# A minibinder against a DUF1249 protein, one step at a time

The starting design is an 89-residue minibinder that sits against a DUF1249 domain-containing protein from Gammaproteobacteria incertae sedis. Every structure here is computed, and every change in binding is predicted rather than measured.

Target: MLIKEYQSRDRCQPQRSLNQLMAIYEANYRRLKHLIPALTQIADRAISTSSDDLDLHLQIEDRSTYTTILTLTYLFDDGSVADPAARIRIYHDARVAEVEACRFRQPLPFTRIARPGVKLPVLEWKWEINVFLEKWLLYCIEQGHLFDLESVIGQPAAG

Starting design: EVVLEISLDPENYDPEALEYVVEELRELDINIDYREENGRLVLRFSQRALDIMSGFGPPIFAFLIVLGLSPEEYERLREAVEEARRARR

Here is the predicted structure of the unmutated complex.
Amino acid sequence: MLIKEYQSRDRCQPQRSLNQLMAIYEANYRRLKHLIPALTQIADRAISTSSDDLDLHLQIEDRSTYTTILTLTYLFDDGSVADPAARIRIYHDARVAEVEACRFRQPLPFTRIARPGVKLPVLEWKWEINVFLEKWLLYCIEQGHLFDLESVIGQPAAG
Amino acid sequence: EVVLEISLDPENYDPEALEYVVEELRELDINIDYREENGRLVLRFSQRALDIMSGFGPPIFAFLIVLGLSPEEYERLREAVEEARRARR
């Protein structure tokens, strides 16, 4: 088994109301806009570098009228280990973003990964993974990551 | 009358979320109908529902995203709502 699974203790349902979930979705959108201010103009592939952090890789997977799908990836060990790789849906007009899928090569101590053969309820998974994204984006921003047109290799603002 | 149908995979929605969203939209006079068909949840929108939705801003659509609309399904919904907005003048 390549991905270790942590089972959270049974507890009172956290307040995972839909309003709280939408608030996390909104926060993720704002952090993504901070990280990628020219999202609609940036090249489909970009790398952000920071002196004190790993390279952050951006891949735009799809661009549509109201939505964008992208993947953000940290690469470890000179690019040989991707951890994490988050596939993210951005809904421009609703001003929200959510994780579609996230791949980890090592277990995360704060996520409740279901035991093999056990599915996490949809809202629990959405809550857990999007809270992770919020913290990861904040960390990236605090480390100085940015995908603006001036910092992106060879990509002028073309509109 | 139903003018738009959106079909969701049952693994992409939560029944309690569905009930919450339907109730929240009803408070805004937006009535959507739904039923299961062949293991999928089918949301059905009337022209009146789309017309009312076209008068609201972004937060209304966030409810539907939490239900588990894919980007493709969201694109269809948004286009239909935008068409309704343009037709109202």

The binder's third helix lays Ala62, Phe63, Ile65 and Val66 against a largely nonpolar patch formed by target Leu18, Leu21, Met22, Tyr25, Tyr91 and Val96. In the following loop, the backbone of binder Leu69 hydrogen-bonds to target Tyr91.

The fourth helix meets the target's strands and an adjoining loop. Binder Pro71 and Tyr74 rest there, Glu75 hydrogen-bonds to the backbone of target residues 65 to 67, and Arg78 forms a salt bridge with target Asp93. At one edge, binder Asp14, Ala17 and Tyr20 cover target Leu18 and Leu123.

## Pro58Asp/Ile65Tyr/Leu67Lys

For Pro58Asp/Ile65Tyr/Leu67Lys, the predicted call is much reduced binding. The variant cannot be placed reliably, so only the old contacts guide us. Asp58 would put a negative charge beside target Asp93, Tyr65 may crowd target Tyr25 and Tyr91, and Lys67 could repel target Lys126.

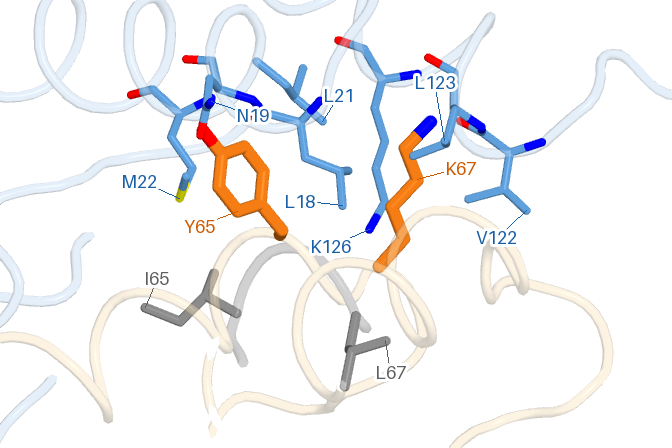
Ile65Tyr and Leu67Lys laid onto the earlier pose near target Leu18, Met22 and Lys126, with old side chains gray, new ones orange and target residues blue. Each close-up shows one of several predicted models, with close polar atoms joined by dashes; the discussion ignores those that don't recur across predictions.

## Ile65Asp/Val66Ala/Leu69Ile

Predicted affinity after Ile65Asp/Val66Ala/Leu69Ile stands far below that of the running best. Again no trustworthy pose emerges. Asp65 would bury a charge among nonpolar target residues, and Ala66 would shorten a side chain that reaches target Leu18, Leu21, Met22 and Tyr25. Either could plausibly undo the fit.

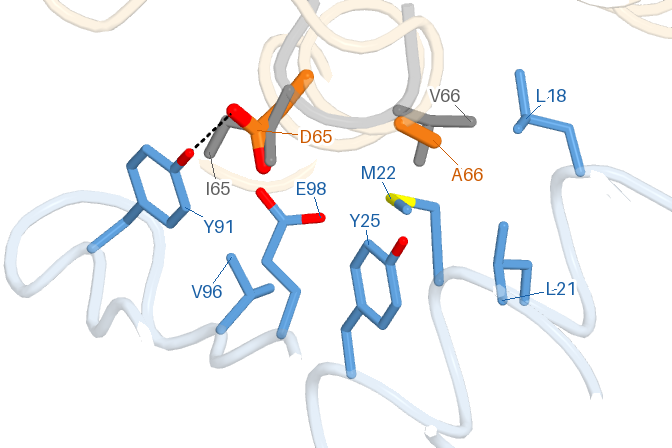
Val66Ala and Ile65Asp with target Leu18, Leu21, Met22, Tyr25 and Tyr91.

## Asn12Ala/Ser70Ala/Pro71His

With Asn12Ala/Ser70Ala/Pro71His, modelled affinity is greatly diminished. Binder Pro71 nestles against target Thr67, Ile69 and Arg89, whereas histidine keeps only Ile69. The binder's backbone hydrogen bond to target Tyr91 also goes. Both alanines replace marginal contacts, so I suspect the proline, although Ser70 could help shape this turn.

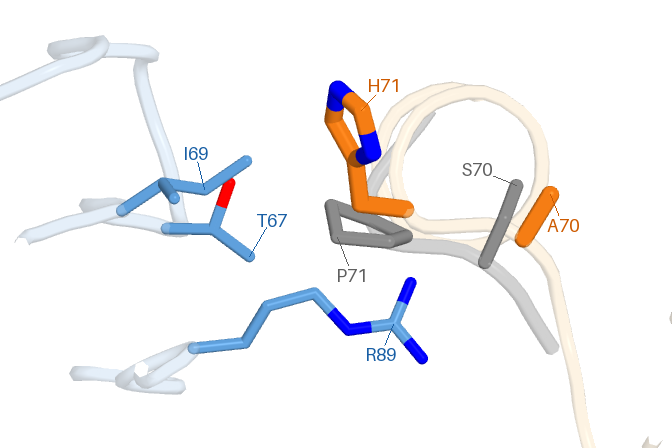
Pro71His and Ser70Ala with target Thr67, Ile69 and Arg89, the old binder laid onto the new pose.

## Phe61Leu/Ala62Tyr

After Phe61Leu/Ala62Tyr, the binder is expected to bind far more loosely. Its position on the target becomes uncertain. Binder Ala62 lies directly against target Met22, where tyrosine may not fit. Phe61 only grazes target Asp93 and Ala94, but it could support the binder's own fold.

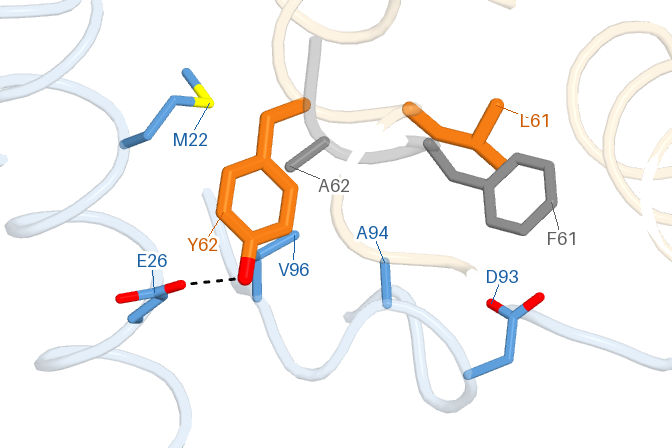
Ala62Tyr and Phe61Leu with target Met22, Asp93, Ala94 and Val96.

## Phe63Val/Ile65Ser

Phe63Val/Ile65Ser weakens predicted affinity for the target. Val63 scarcely reaches target Met22, and Ser65 keeps target Tyr91 but gives up Tyr25 and Val96. New hydrogen bonds from binder Asp14 and Leu69 apparently do not repay the lost nonpolar surface.

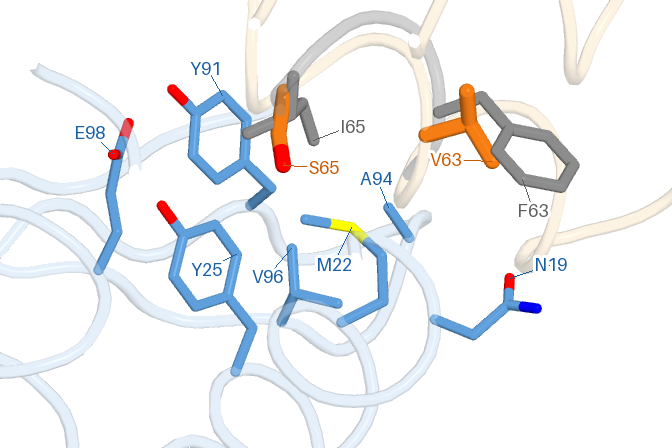
Ile65Ser and Phe63Val with target Met22, Tyr25, Tyr91 and Val96.

## Gly57Met/Pro59His/Ala62Val

In predicted binding, the Gly57Met/Pro59His/Ala62Val variant is improved. Val62 keeps target Met22 and adds Val96, suggesting that a small branched side chain fills space left by alanine. Met57 and His59 make no lasting contact but could alter the start of the helix, so the credit cannot be assigned. All three replacements are carried forward.

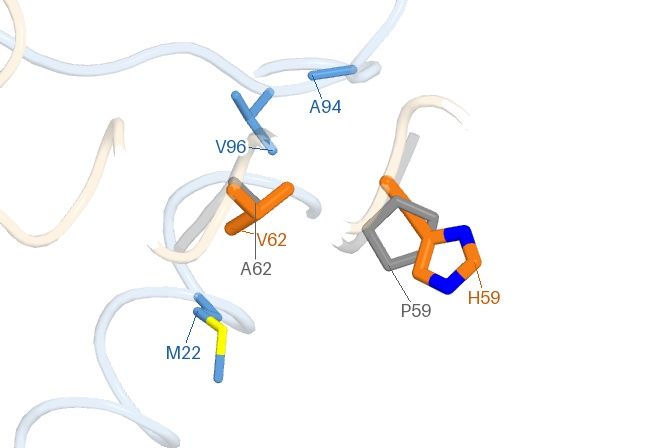
Ala62Val and Pro59His with target Met22, Ala94 and Val96.

## Phe56Asn/Phe63Trp

For Phe56Asn/Phe63Trp, the prediction is enhanced binding. Trp63 lies against target Met22 as phenylalanine did, and a broader ring may suit methionine's polarizable side chain. Asn56, like its predecessor, stays off the target. A few contacts disappear, including binder Val66 with target Met22, so the contacts alone do not explain the gain. Both replacements join the running best.

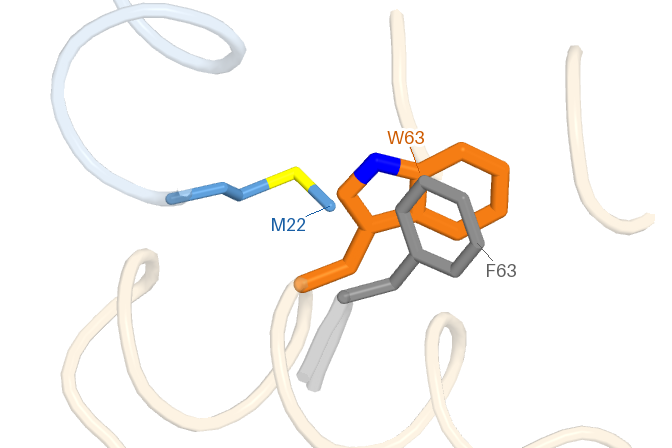
Phe63Trp with target Met22.

## Ile65Ser/Pro71Leu

Computed affinity after Ile65Ser/Pro71Leu falls well short of the running best. Ser65 hydrogen-bonds to target Tyr91 and Glu98 but loses Tyr25. Leu71 trades target Arg89 for Asp62, and the binder shifts, drawing Ala17 and Val66 off target Leu18. Polar bonds again seem a poor substitute for a close nonpolar fit.

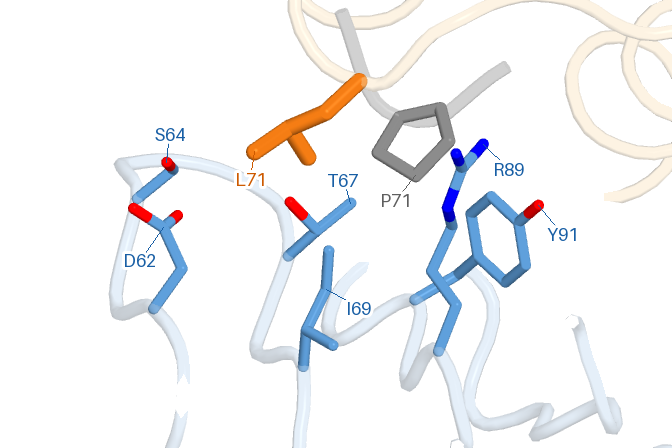
Pro71Leu with target Asp62, Thr67, Ile69 and Arg89.

## Ser70Ala/Tyr74Arg/Glu82Arg

Ser70Ala/Tyr74Arg/Glu82Arg leaves predicted affinity sharply diminished. The binder docks differently, with Arg74 against target Tyr139 and salt-bridged to Glu142, while Ala70 and Arg82 find no steady partner. The Tyr74 ring, which lies among target Tyr66, Thr67 and Tyr91, probably helps fix the original pose.

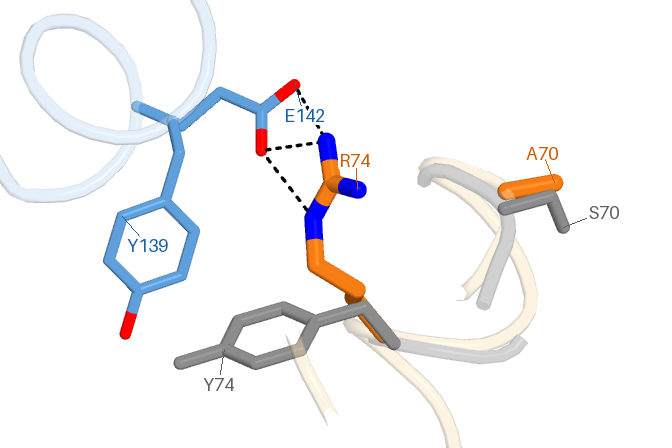
Tyr74Arg and Ser70Ala with target Tyr139 and Glu142, the old binder laid onto the new pose.

## Phe61Leu/Arg78Glu

After Phe61Leu/Arg78Glu, the model has the binder holding much more loosely. Glu78 turns the salt bridge with target Asp93 into a meeting of negative charges, and binder Pro71 lifts off target Thr67 and Ile69. Repulsion is the natural reading, but Leu61, still just brushing target Ala94, has now appeared in two weakened variants.

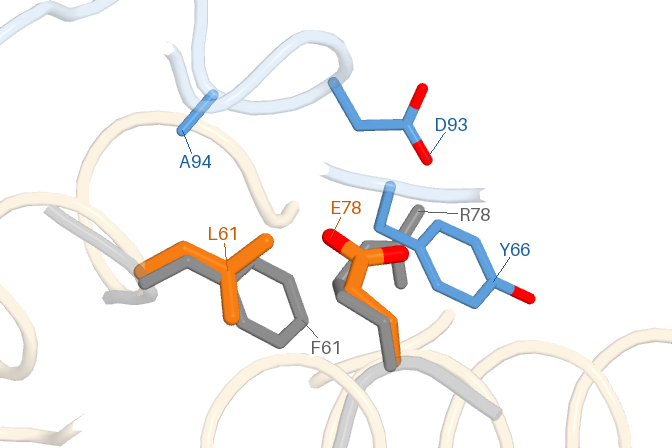
Arg78Glu and Phe61Leu with target Tyr66, Asp93 and Ala94.

## His59Arg/Val66Glu

His59Arg/Val66Glu severely weakens computed affinity. No dependable pose is found. Binder His59 is peripheral, but Val66 sits among target Leu18, Leu21 and Tyr25. A carboxylate there would have to shed water for little return, making it the likelier cause.

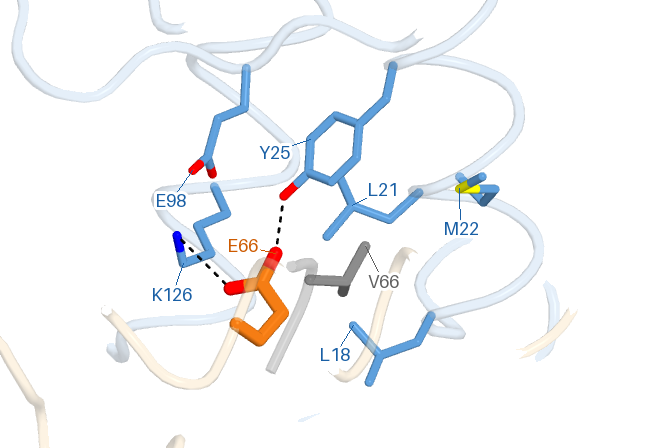
Val66Glu with target Leu18, Leu21, Met22 and Tyr25.

## Leu28Arg/Phe61Tyr

As far as predicted binding goes, Leu28Arg/Phe61Tyr is heavily impaired. Position 28 stays clear of the target, and Tyr61 only skims target Ala94, as phenylalanine did. Binder Pro71 loses target Ile69, but the contacts explain little. More polar side chains may disturb the binder's own packing.

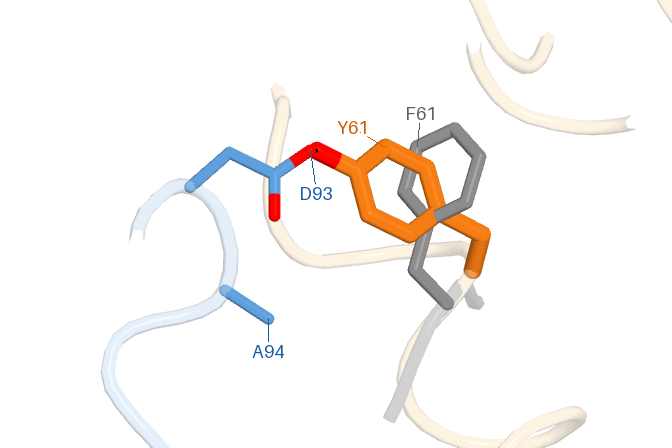
Phe61Tyr with target Asp93 and Ala94.

## Tyr13Ile/Asp14Arg

For Tyr13Ile/Asp14Arg, the predicted call is a large drop in binding. Ile13 loses a faint touch on target Val122, and Arg14 rests on target Leu123 as aspartate did. Such small changes do not account for the result, though the binder's loop may depend on its original residues.

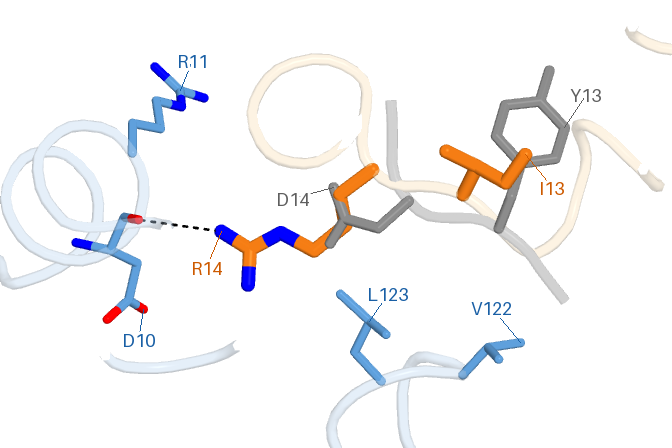
Asp14Arg and Tyr13Ile with target Asp10, Arg11, Val122 and Leu123.

## Glu16Asn/Tyr74Met/Glu82Gln

Expected affinity after Glu16Asn/Tyr74Met/Glu82Gln lies far beneath that of the running best. The variant has no convincing placement. Binder Glu16 sits near the like-charged target Asp10 and Glu82 is marginal, so suspicion falls on Tyr74. Flexible methionine may be unable to reproduce its flat aromatic surface.

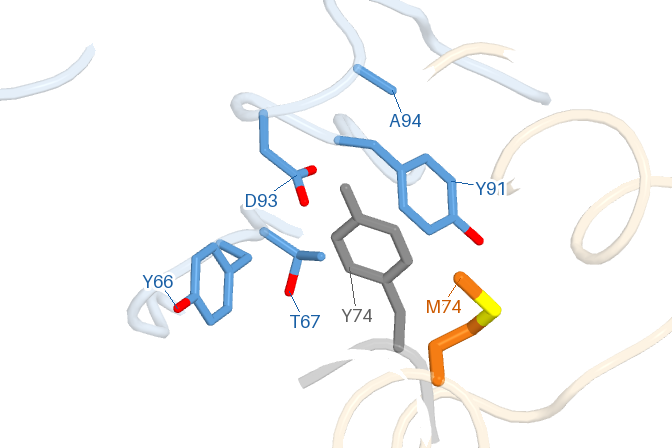
Tyr74Met with target Tyr66, Thr67, Tyr91 and Asp93.

## Asp14Glu/Tyr74Arg/Glu79Arg

Under Asp14Glu/Tyr74Arg/Glu79Arg, modelled affinity is much diminished. The pose cannot be resolved with confidence. The Tyr74 ring is gone again, and so is the glutamate at 79 that hydrogen-bonds to target Tyr66. Every variant lacking Tyr74 loses the original pose, although each carries other replacements.

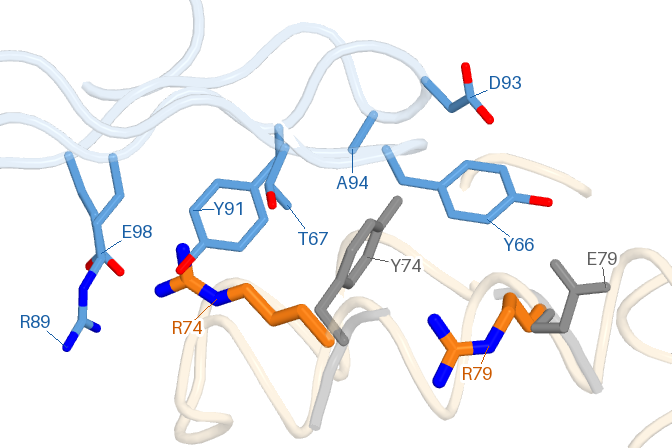
Tyr74Arg and Glu79Arg laid onto the earlier pose, with target Tyr66, Thr67, Tyr91 and Asp93.

## Glu16Ser/Leu69Ile

After Glu16Ser/Leu69Ile, the binder is predicted to bind about as before. Ser16 removes the like charge near target Asp10 and just grazes Pro14. Binder Ile69 loses the backbone hydrogen bond to target Tyr91. The effects may be small or may cancel, and neither replacement is kept.

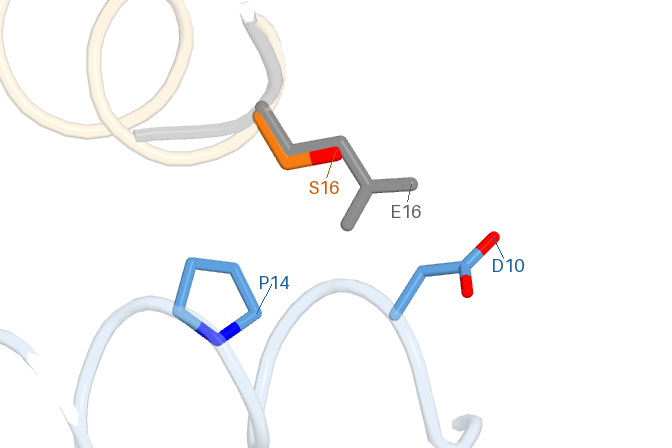
Glu16Ser with target Asp10 and Pro14.

## The final design

The best design overall carries Phe56Asn/Gly57Met/Pro59His/Ala62Val/Phe63Trp. It is predicted to bind far better than the start, with a confidently modelled interface.

Final design: EVVLEISLDPENYDPEALEYVVEELRELDINIDYREENGRLVLRFSQRALDIMSGNMPHIFVWLIVLGLSPEEYERLREAVEEARRARR

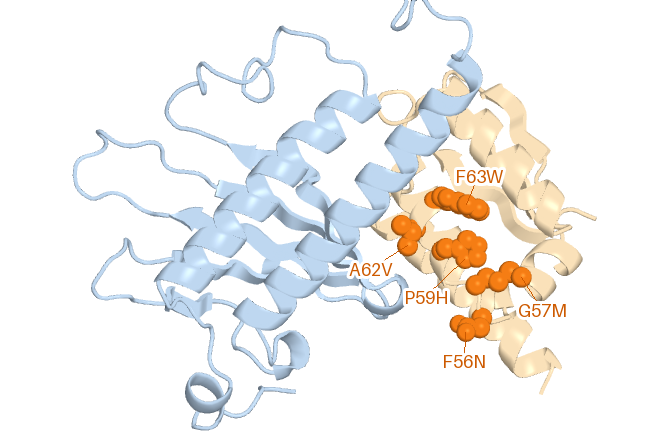
The final complex, with the target pale blue, the binder pale orange and side chains that differ from the start as orange spheres.

## What this target wants

Because replacements always come in groups, preferences at single positions are inferences. Against the patch around target Leu18, Met22 and Tyr25, the predictions favor nonpolar side chains of the right size: valine at binder position 62, a broad aromatic at 63, isoleucine at 65 and valine at 66. They disfavor variants with tyrosine at 62 or 65, smaller side chains at 63, 65 or 66, or charge at 65 or 66.

On the fourth helix, they favor compact Pro71, aromatic Tyr74 and a positive charge at 78 facing target Asp93. Binder Glu75, never varied, supplies hydrogen bonds to the target's backbone. Positions 16 and 69 appear to tolerate some change. Slight contact does not make a position free, however: every variant that alters binder Phe61, Tyr13 or Asp14 is predicted to bind far worse, so the predictions favor leaving them alone.